# A nanobody against the helical face of Cas2

A phenylalanine on one helix of Cas2, a bacterial CRISPR-associated endoribonuclease, lay at the heart of this site. It formed a hydrophobic patch with a tryptophan, an isoleucine and several valines, bordered by charged and polar residues. All structures and effects on binding described here were computed, not measured.

Target sequence: MPMTVVVTRDVADRYRGFLASVMPEVAPGVYVSPEVSRAVRERIWTVLSDWWATMPGGSVVMSWRDGTSAGGLGLAMLGTPPVELADLDGVLVVRRKASTPPVL

Starting nanobody: QVQLVESGGGLVQAGGSLRLSCAASGYIDSIFLVGWFRQAPGKEREGVAAMFTDLEEALYADSVKGRFTISRDKGKNTVYLQMDSLKPEDTATYYCAALLSRSRSGDLIQWGQGTQVTVSS

This is the structural model for those sequences.
């Protein structure tokens, strides 16, 4: 199974408690597992997103190997991450996120 | 609103087996994940095994994979941890945990009281 990585920053305690129950915490707020299937990964993200609707704060980034995406990188985010991660021809690069106007 | 009660801990020789049980009561319809954690003295608490209530797939720490099995009895609202081929390194207090979709207190993680597992060499 491909590696799944979740990185949290300044989130409510429930996020870290939940992630610790389903993924090894390899550093404070950093969770890594090769044993997370697509179904489990999607369920984890649903939990985080649902909690975010009522208790936002900080940031959460999830990344995984995705054979169906350009560059092979799956990425999901909550909050205002300082940068966007992109995969350019097998090289992971970092770029500054542009502001997006609100949808009216 | 959800109570968890662990049982089945004890003293066992290396290579032996134990089965932990965790009975859930109260507002159990809110539970979406159940699992087992353990904590040895002087160490941080670590996840051992978990499963979502709506998936068949279970998750395990690398250190217990192939030796431990988590399972559920929906009819009894009980979660089990079958621990085989026990090692002295498995000595810890084992906690059952349940994660809730909603809670009045805002605390969405419920813990049992813990049960001691001691594996002698």
């Amino acid at each position: 199974m491909p590696m799944t990585v979740v990185v949290t920053r300044d989130v409510a305690d429930r996020y870290r408690g939940f992630l610790a129950s389903v993924m090894p915490e390899v550093a404070p707020g950093v969770y890594v597992s090769p044993e997370v299937s697509r179904a489990v990964r999607e369920r984890i993200w649903t939990v985080l997103s649902d909690w975010w609707a009522t208790m936002p704060g900080g940031s959460v980034v999830m990344s995984w190997r995705d054979g169906t995406s350009a560059g092979g990188l799956g990425l999901a985010m909550l909050g205002t991450p300082p940068v966007e991660l992109a995969d350019l021809d097998g090289v992971l690069v970092v770029r500054r996120k542009a502001s997006t106007p609100p949808v009216l | 609103q959800v109570q968890l009660v662990e049982s089945g801990g004890g003293l066992v020789q290396a290579g032996g087996s134990l089965r932990l049980s965790c009975a859930a009561s109260g507002y159990i319809d809110s539970i979406f994940l159940v699992g087992w954690f353990r904590q040895a003295p002087g160490k941080e608490r670590e996840g051992v095994a978990a499963m979502f209530t709506d998936l068949e797939e279970a998750l395990y720490a690398d250190s217990v994979k192939g030796r431990f099995t988590i399972s559920r009895d929906k009819g009894k609202n009980t979660v089990y941890l079958q621990m085989d081929s026990l090692k002295p390194e498995d000595t810890a207090t084992y906690y059952c945990a349940a994660l809730l979709s909603r809670s009045r207190s805002g605390d969405l993680i419920q813990w049992g009281q813990g049960t001691q597992v001691t594996v002698s060499s």

Numbering ran sequentially along each chain, without an antibody scheme. Each step mutated the best binder so far, called the reference.

## Step 1: p.Leu99Gln

Leu99, in the binder's CDR3, rested against target Phe18. Glutamine outperformed it in silico by a wide margin, and the variant became the reference. Gln99 kept the Phe18 contact and added a hydrogen bond to target Ser21, so its amide probably helped by pairing with a hydroxyl at the edge of the patch.

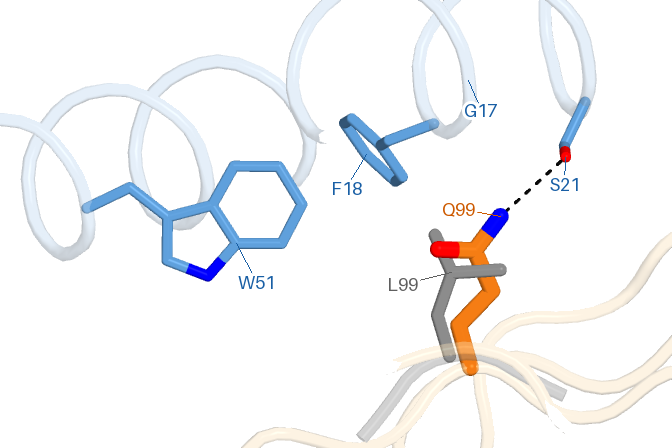
The p.Leu99Gln mutation, with the old side chain in gray, the new in orange, and target Gly17, Phe18, Ser21 and Trp51 in blue. Throughout, dashed lines are the polar contacts of just the one model drawn; the description keeps to bonds found in a majority of the models.

## Step 2: p.Phe52Val/p.Asp54Glu/p.Gly106Arg/p.Leu108Pro

In CDR2, Phe52 lay against target Phe18, Val22, Arg43 and Ile44, and Asp54 formed a salt bridge with Arg43. In CDR3, Gly106 had no stable partner and Leu108 touched target Arg14. The variant greatly underperformed in silico and was dropped. It could not be placed reliably on Cas2. Losing the aromatic ring was one plausible cause among the four mutations.

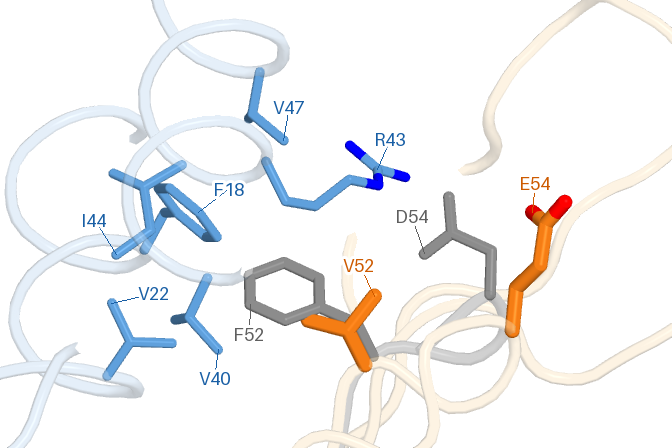
The p.Phe52Val/p.Asp54Glu mutations, overlaid on the earlier pose near target Phe18, Val22, Arg43 and Ile44.

## Step 3: p.Arg102Ser

Arg102 in CDR3 made no lasting contact with the target. With serine there, the design roughly matched the reference in silico and was not adopted. Ser102 also found no partner, suggesting that the position mattered little in this pose.

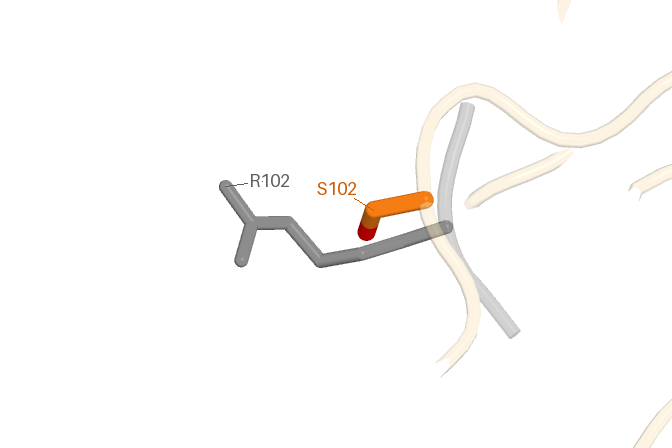
The p.Arg102Ser mutation, with no target residue near enough to draw.

## Step 4: p.Gln99Ile

Binder Gln99 touched target Phe18 and hydrogen-bonded to Ser21. Isoleucine outperformed it in silico and was carried forward. Ile99 gave up that bond but packed against both Phe18 and Trp51, while binder Leu100 and Arg102 gained backbone hydrogen bonds to target Trp51 and Asp50, respectively. In CDR1, Phe32 traded target Phe18 for Asp50, and Leu33 loosened from Phe18 and Val22. The branched hydrophobic side chain may have seated CDR3 well enough to outweigh these losses.

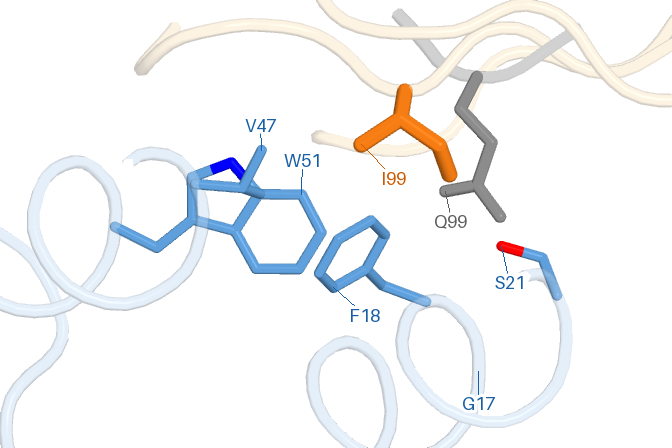
The p.Gln99Ile mutation among target Phe18, Ser21, Val47 and Trp51.

## Step 5: p.Gly106Glu

Gly106 in CDR3 now made a backbone hydrogen bond to target Arg14. The glutamate variant underperformed severely in silico and was discarded. No dependable pose emerged, so contacts could not explain why an acid near an arginine fared so poorly.

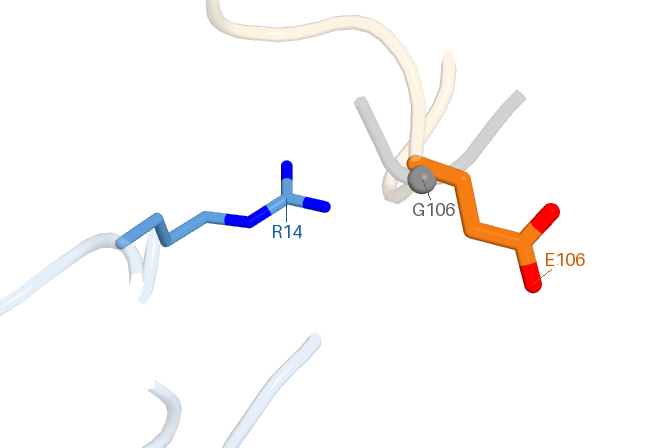
The p.Gly106Glu mutation beside target Arg14.

## Step 6: p.Leu108Tyr

Leu108 in CDR3 leaned on target Arg14 and Trp51. In silico, tyrosine underperformed, and leucine stayed. Tyr108 kept Arg14 but exchanged Trp51 for Gly17. Binder Phe32 and Leu33 returned to target Phe18, while the backbone bonds from Leu100 and Arg102 disappeared. In this background, the larger ring apparently undid the CDR3 seating gained in step 4.

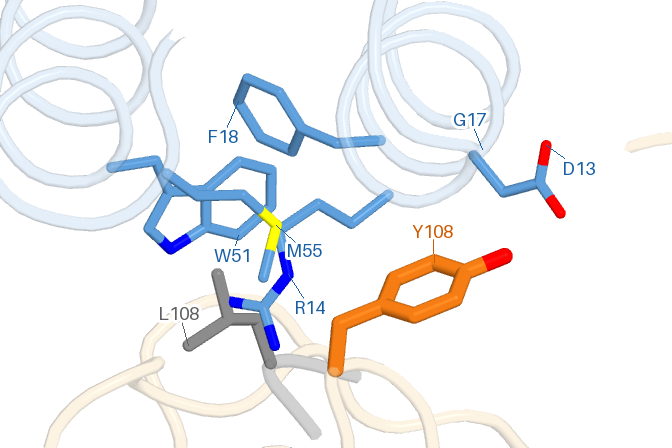
The p.Leu108Tyr mutation near target Arg14, Gly17, Phe18 and Trp51.

## Step 7: p.Leu55Thr

Leu55 in CDR2 nestled against target Ala39, Val40 and Arg43. This single mutation made the design underperform heavily in silico, and it was not kept. The binding pose became uncertain. Shorter and more polar, threonine probably could not cover the two small hydrophobic residues and the arginine's aliphatic stem as leucine had.

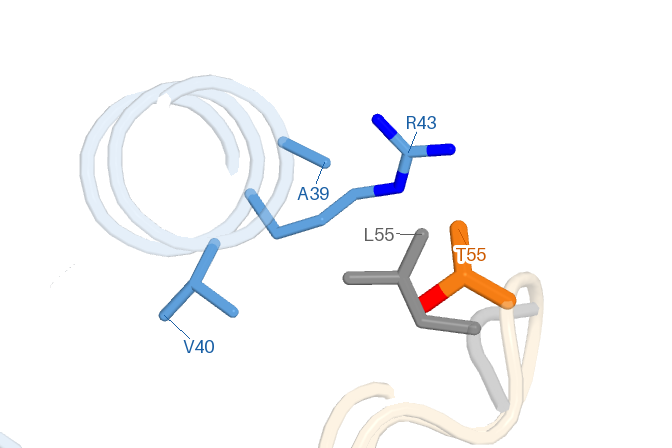
The p.Leu55Thr mutation, overlaid on the earlier pose beside target Ala39, Val40 and Arg43.

## Step 8: p.Arg102Ser

In the current reference, binder Arg102 held target Asp50 through a salt bridge and hydrogen bonds, and also touched Ala53 and Thr54. Serine underperformed by a large margin in silico, leaving the reference unchanged. Ser102 had no stable contact, and binder Leu100 and Ile109 lost their links to target Trp51. A mutation that was neutral in step 3 had become costly, probably because the arginine now anchored the loop.

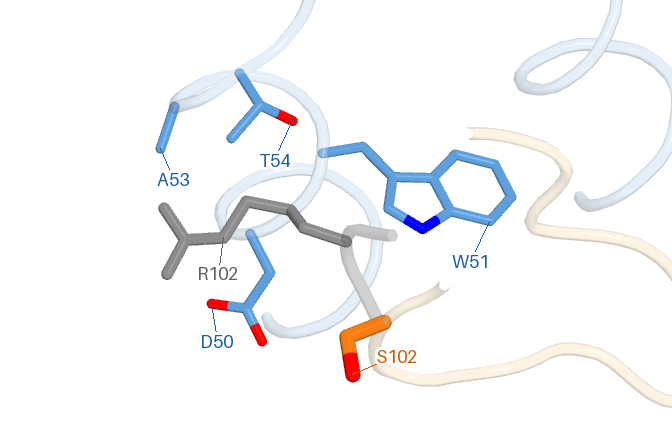
The p.Arg102Ser mutation near target Asp50, Trp51, Ala53 and Thr54.

## Step 9: p.Phe32Tyr/p.Leu33Ile/p.Glu57Gln

In CDR1, Phe32 touched target Thr46, Val47 and Asp50, while Leu33 grazed Phe18, Ser21 and Val22. Glu57 in CDR2 hydrogen-bonded to target Ser37 and lay against Val40. The combination markedly underperformed in silico and was set aside. It yielded no trustworthy pose, leaving open which of these chemically modest mutations did the harm.

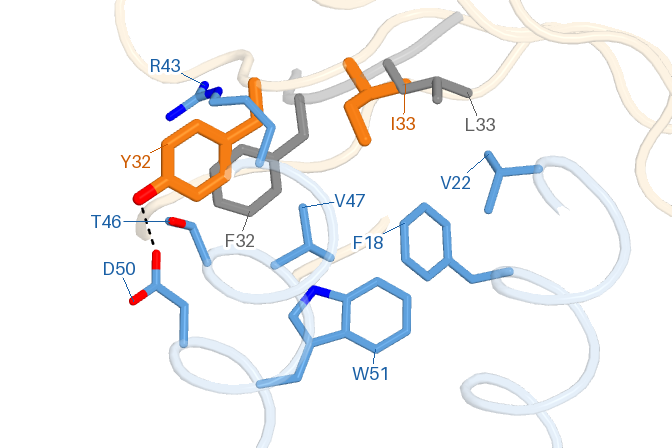
The p.Phe32Tyr/p.Leu33Ile mutations near target Phe18, Val22, Thr46, Val47 and Asp50.

## Step 10: p.Leu33Ala/p.Asp54Phe/p.Leu55Ile/p.Arg102Tyr

Binder Leu33 only brushed the patch, and Leu55 covered target Ala39, Val40 and Arg43. Binder Asp54 and Arg102 formed salt bridges with target Arg43 and Asp50, respectively. The reference far outperformed this variant in silico and was retained. The new complex could not be modelled with confidence. Replacing both charged residues with aromatics removed the basis for those bridges, which may have contributed.

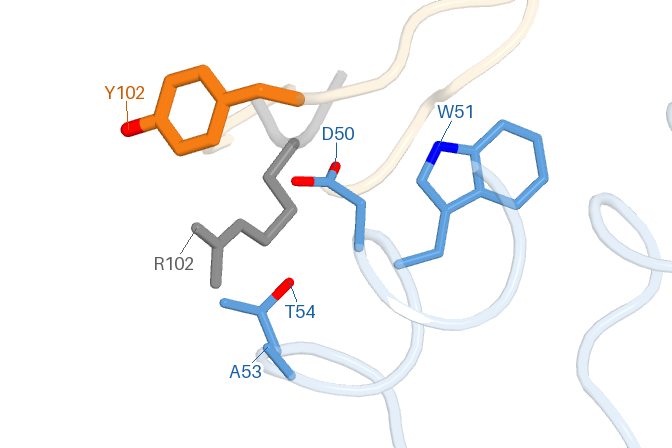
The p.Arg102Tyr mutation, overlaid on the earlier pose near target Asp50, Trp51, Ala53 and Thr54.

## Step 11: p.Phe32Ile/p.Phe52Tyr/p.Leu55Tyr

Binder Phe32 sat on target Thr46, Val47 and Asp50, while Phe52 and Leu55 together covered the target surface from Phe18 and Val22 to Val40 and Arg43. In silico the variant underperformed drastically, and it was dropped. Its placement was unresolved. The tyrosines may have crowded CDR2 or buried unpaired hydroxyls, though losing the ring at position 32 could also have mattered.

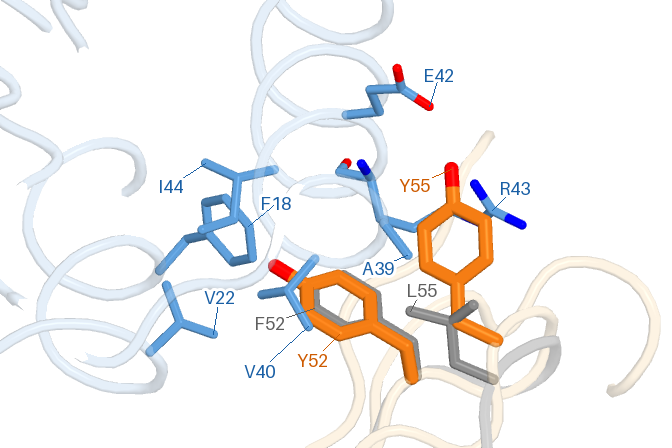
The p.Phe52Tyr/p.Leu55Tyr mutations, overlaid on the earlier pose near target Phe18, Ala39, Val40, Arg43 and Ile44.

## Step 12: p.Arg102Ser/p.Gly106Asp/p.Leu108Tyr

Within CDR3, Arg102 gripped target Asp50, Gly106 made a backbone bond to Arg14, and Leu108 touched Arg14 and Trp51. Together the mutations outperformed the reference in silico, and all three were carried forward.

Ser102 hydrogen-bonded to target Asp50 and Thr54, and its neighbours Ser101 and Ser103 also bonded to Asp50. Tyr108 kept both Arg14 and Trp51, unlike in step 6, while Asp106 had no steady partner. Binder Phe52 lost target Val22. Since the serine and tyrosine had each underperformed alone on this reference, the loop probably rearranged as a unit, with a cluster of hydrogen bonds replacing the salt bridge.

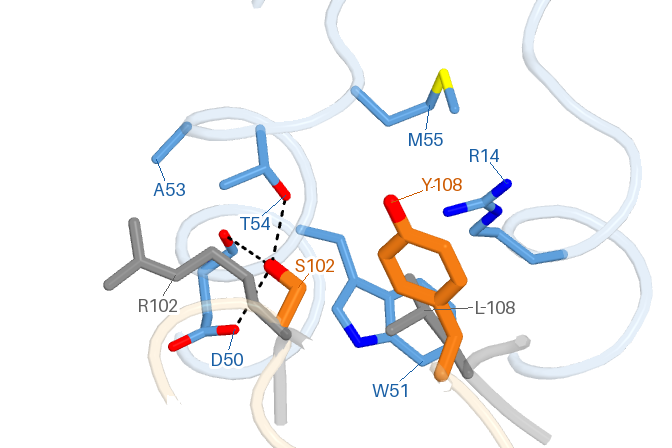
The p.Arg102Ser/p.Leu108Tyr mutations near target Arg14, Asp50, Trp51 and Thr54.

## Step 13: p.Ile28Thr/p.Leu33Met/p.Ala58Gly/p.Ile99Phe

Ile28 in CDR1 and Ala58 in CDR2 had no stable target contacts. Binder Leu33 skimmed target Phe18 and Val22, and Ile99 touched Phe18 and Trp51. This set outperformed the reference in silico and replaced it.

Met33 packed against Phe18 and Val22, and Phe99 against Phe18 and Ser21. Binder Phe32 moved from target Thr46 and Asp50 to Phe18 and Trp51, although Leu100 lost its backbone bond. A longer, flexible chain and an added ring plausibly enclosed Phe18 more fully, but no mutation was tested alone.

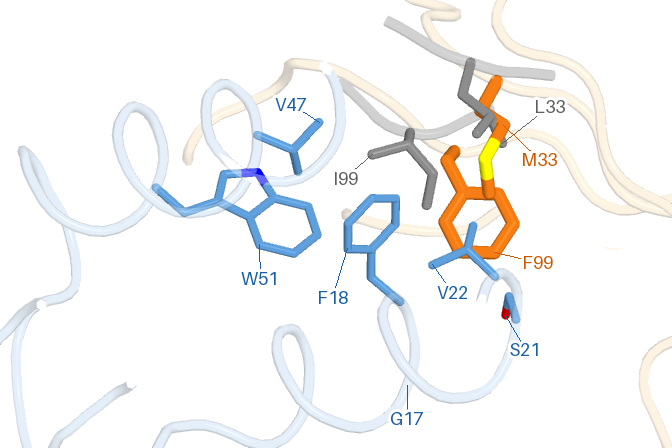
The p.Leu33Met/p.Ile99Phe mutations near target Phe18, Ser21, Val22 and Trp51.

## Step 14: p.Ser105Glu

Ser105 in CDR3 made a backbone hydrogen bond to target Arg14 and touched Met55. Glutamate performed about equally in silico, so serine remained. Glu105 lost Met55 but preserved the backbone bond, which presumably depended little on the side chain.

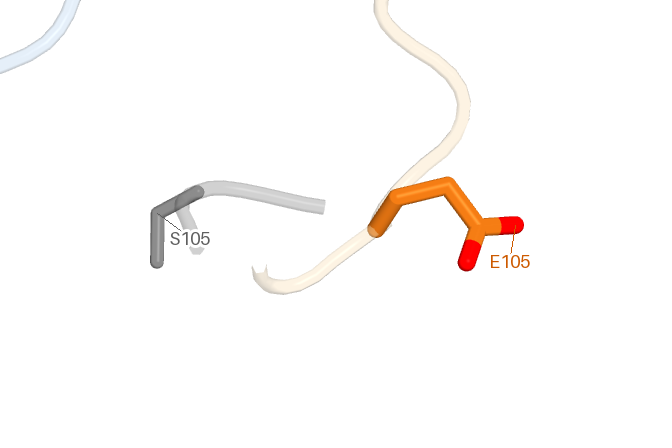
The p.Ser105Glu mutation, with the old binder overlaid on the new pose and no target residue near enough to draw.

## Step 15: p.Phe52Trp/p.Leu55Phe/p.Ser105Glu

Binder Phe52 contacted target Phe18, Arg43 and Ile44; Leu55 contacted Ala39, Val40 and Arg43; and Ser105 reached Arg14 and Met55. The variant strongly underperformed in silico and was not kept. Trp52 gained Val40 while Phe55 lost it, binder Asp54 stopped packing against Arg43, and Glu105 lacked the backbone bond. As p.Ser105Glu alone had been neutral, the bulkier CDR2 pair was the likelier cause.

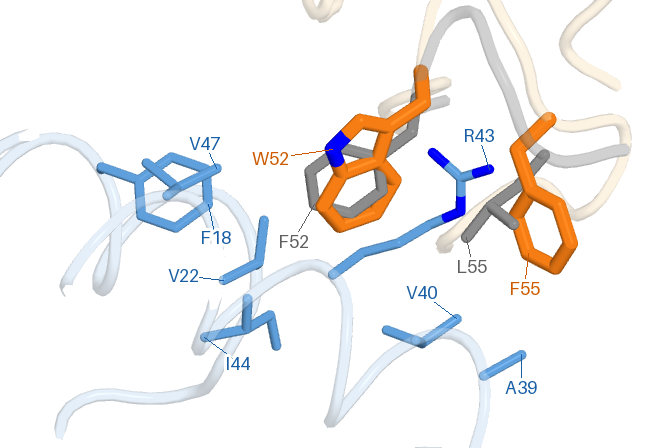
The p.Phe52Trp/p.Leu55Phe mutations near target Phe18, Ala39, Val40, Arg43 and Ile44.

## Step 16: p.Ala50Leu/p.Leu55Gln/p.Ser102Pro/p.Ser105Arg

In CDR2, Ala50 grazed target Ser21, and Leu55 covered Ala39, Val40 and Arg43. In CDR3, Ser102 now only brushed target Arg14 and Trp51, while Ser105 engaged Arg14 and Met55. The design underperformed in silico, and the reference stood.

Leu50 packed against Ser21, Pro102 met target Asp50 and Trp51, and Arg105 kept only the backbone bond. Gln55 hydrogen-bonded to the Ala39 backbone but lost Arg43. Reduced packing around that arginine may have outweighed the new contacts.

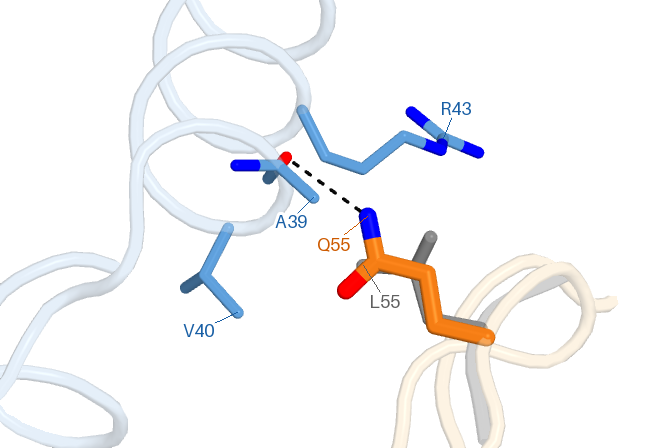
The p.Leu55Gln mutation beside target Ala39, Val40 and Arg43.

## Step 17: p.Phe32Met/p.Leu55Phe/p.Ser103Gly/p.Ser105Ala

Binder Phe32 lay on target Phe18, Val47 and Trp51, and Leu55 on Ala39, Val40 and Arg43. In CDR3, Ser103 touched target Thr54, and Ser105 met Arg14 and Met55. The variant underperformed sharply in silico and was discarded. No convincing pose was found. Disturbing two hydrophobic contacts at once was a possible cause, as was a more flexible CDR3.

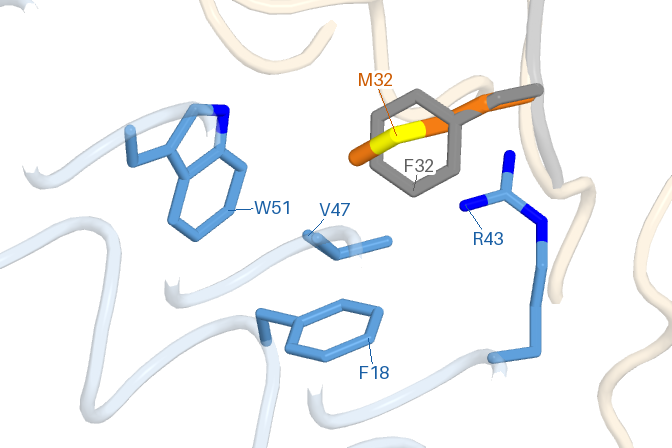
The p.Phe32Met mutation near target Phe18, Arg43, Val47 and Trp51.

## Step 18: p.Phe99Met/p.Ser102Asp/p.Ser103Glu/p.Ser105Tyr

Along CDR3, Phe99 contacted target Phe18 and Ser21, Ser102 skimmed Arg14 and Trp51, Ser103 touched Thr54, and Ser105 engaged Arg14 and Met55. In silico this combination underperformed, and it was not adopted.

Met99 kept Phe18, but both it and framework Phe37 lost Ser21. Asp102 had no stable partner, Glu103 hydrogen-bonded to Thr54, and Tyr105 scarcely reached Arg14. Uncovering Ser21 and losing the backbone bond at position 105 may both have contributed.

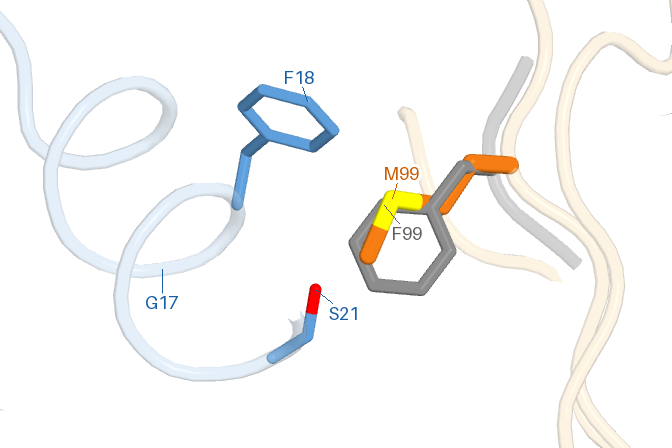
The p.Phe99Met mutation near target Gly17, Phe18 and Ser21.

## The final design

The best design came from step 13 and carried p.Ile28Thr/p.Leu33Met/p.Ala58Gly/p.Leu99Phe/p.Arg102Ser/p.Gly106Asp/p.Leu108Tyr. It far outperformed the starting nanobody in silico, and its interface was predicted with confidence.

Final sequence: QVQLVESGGGLVQAGGSLRLSCAASGYTDSIFMVGWFRQAPGKEREGVAAMFTDLEEGLYADSVKGRFTISRDKGKNTVYLQMDSLKPEDTATYYCAAFLSSSRSDDYIQWGQGTQVTVSS

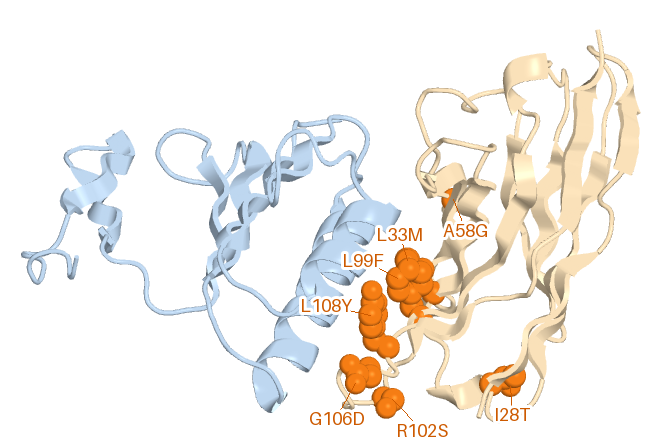
The final complex, with Cas2 in pale blue, the nanobody in pale orange, and side chains that differ from the start as orange spheres.

## What Cas2 wanted from a binder

The predictions favored hydrophobic cover over target Phe18 and its neighbours, supplied by binder Phe32, Met33, Phe52 and Phe99, with Tyr108 spanning target Arg14 and Trp51. Position 99 was the clearest place for gains, through either a hydrogen bond to target Ser21 or broader packing.

In CDR2, they favored the original fit: leucine at 55 against target Ala39, Val40 and Arg43, and phenylalanine at 52. Every variant that changed either underperformed, whether the replacement was smaller, larger or more polar, although only p.Leu55Thr was tested alone. Variants replacing binder Phe32 also fared poorly, always alongside other mutations. At the rim, binder Asp54, Glu57 and Lys65 provided polar partners for target Arg43, Ser37 and Glu35, respectively.

In CDR3, the predictions favored backbone hydrogen bonds to target Arg14 and continued contact with Trp51. They argued against removing a loop anchor without a replacement, and against judging a mutation outside its context: p.Arg102Ser was neutral in one setting, very costly in another and part of an improvement in a third.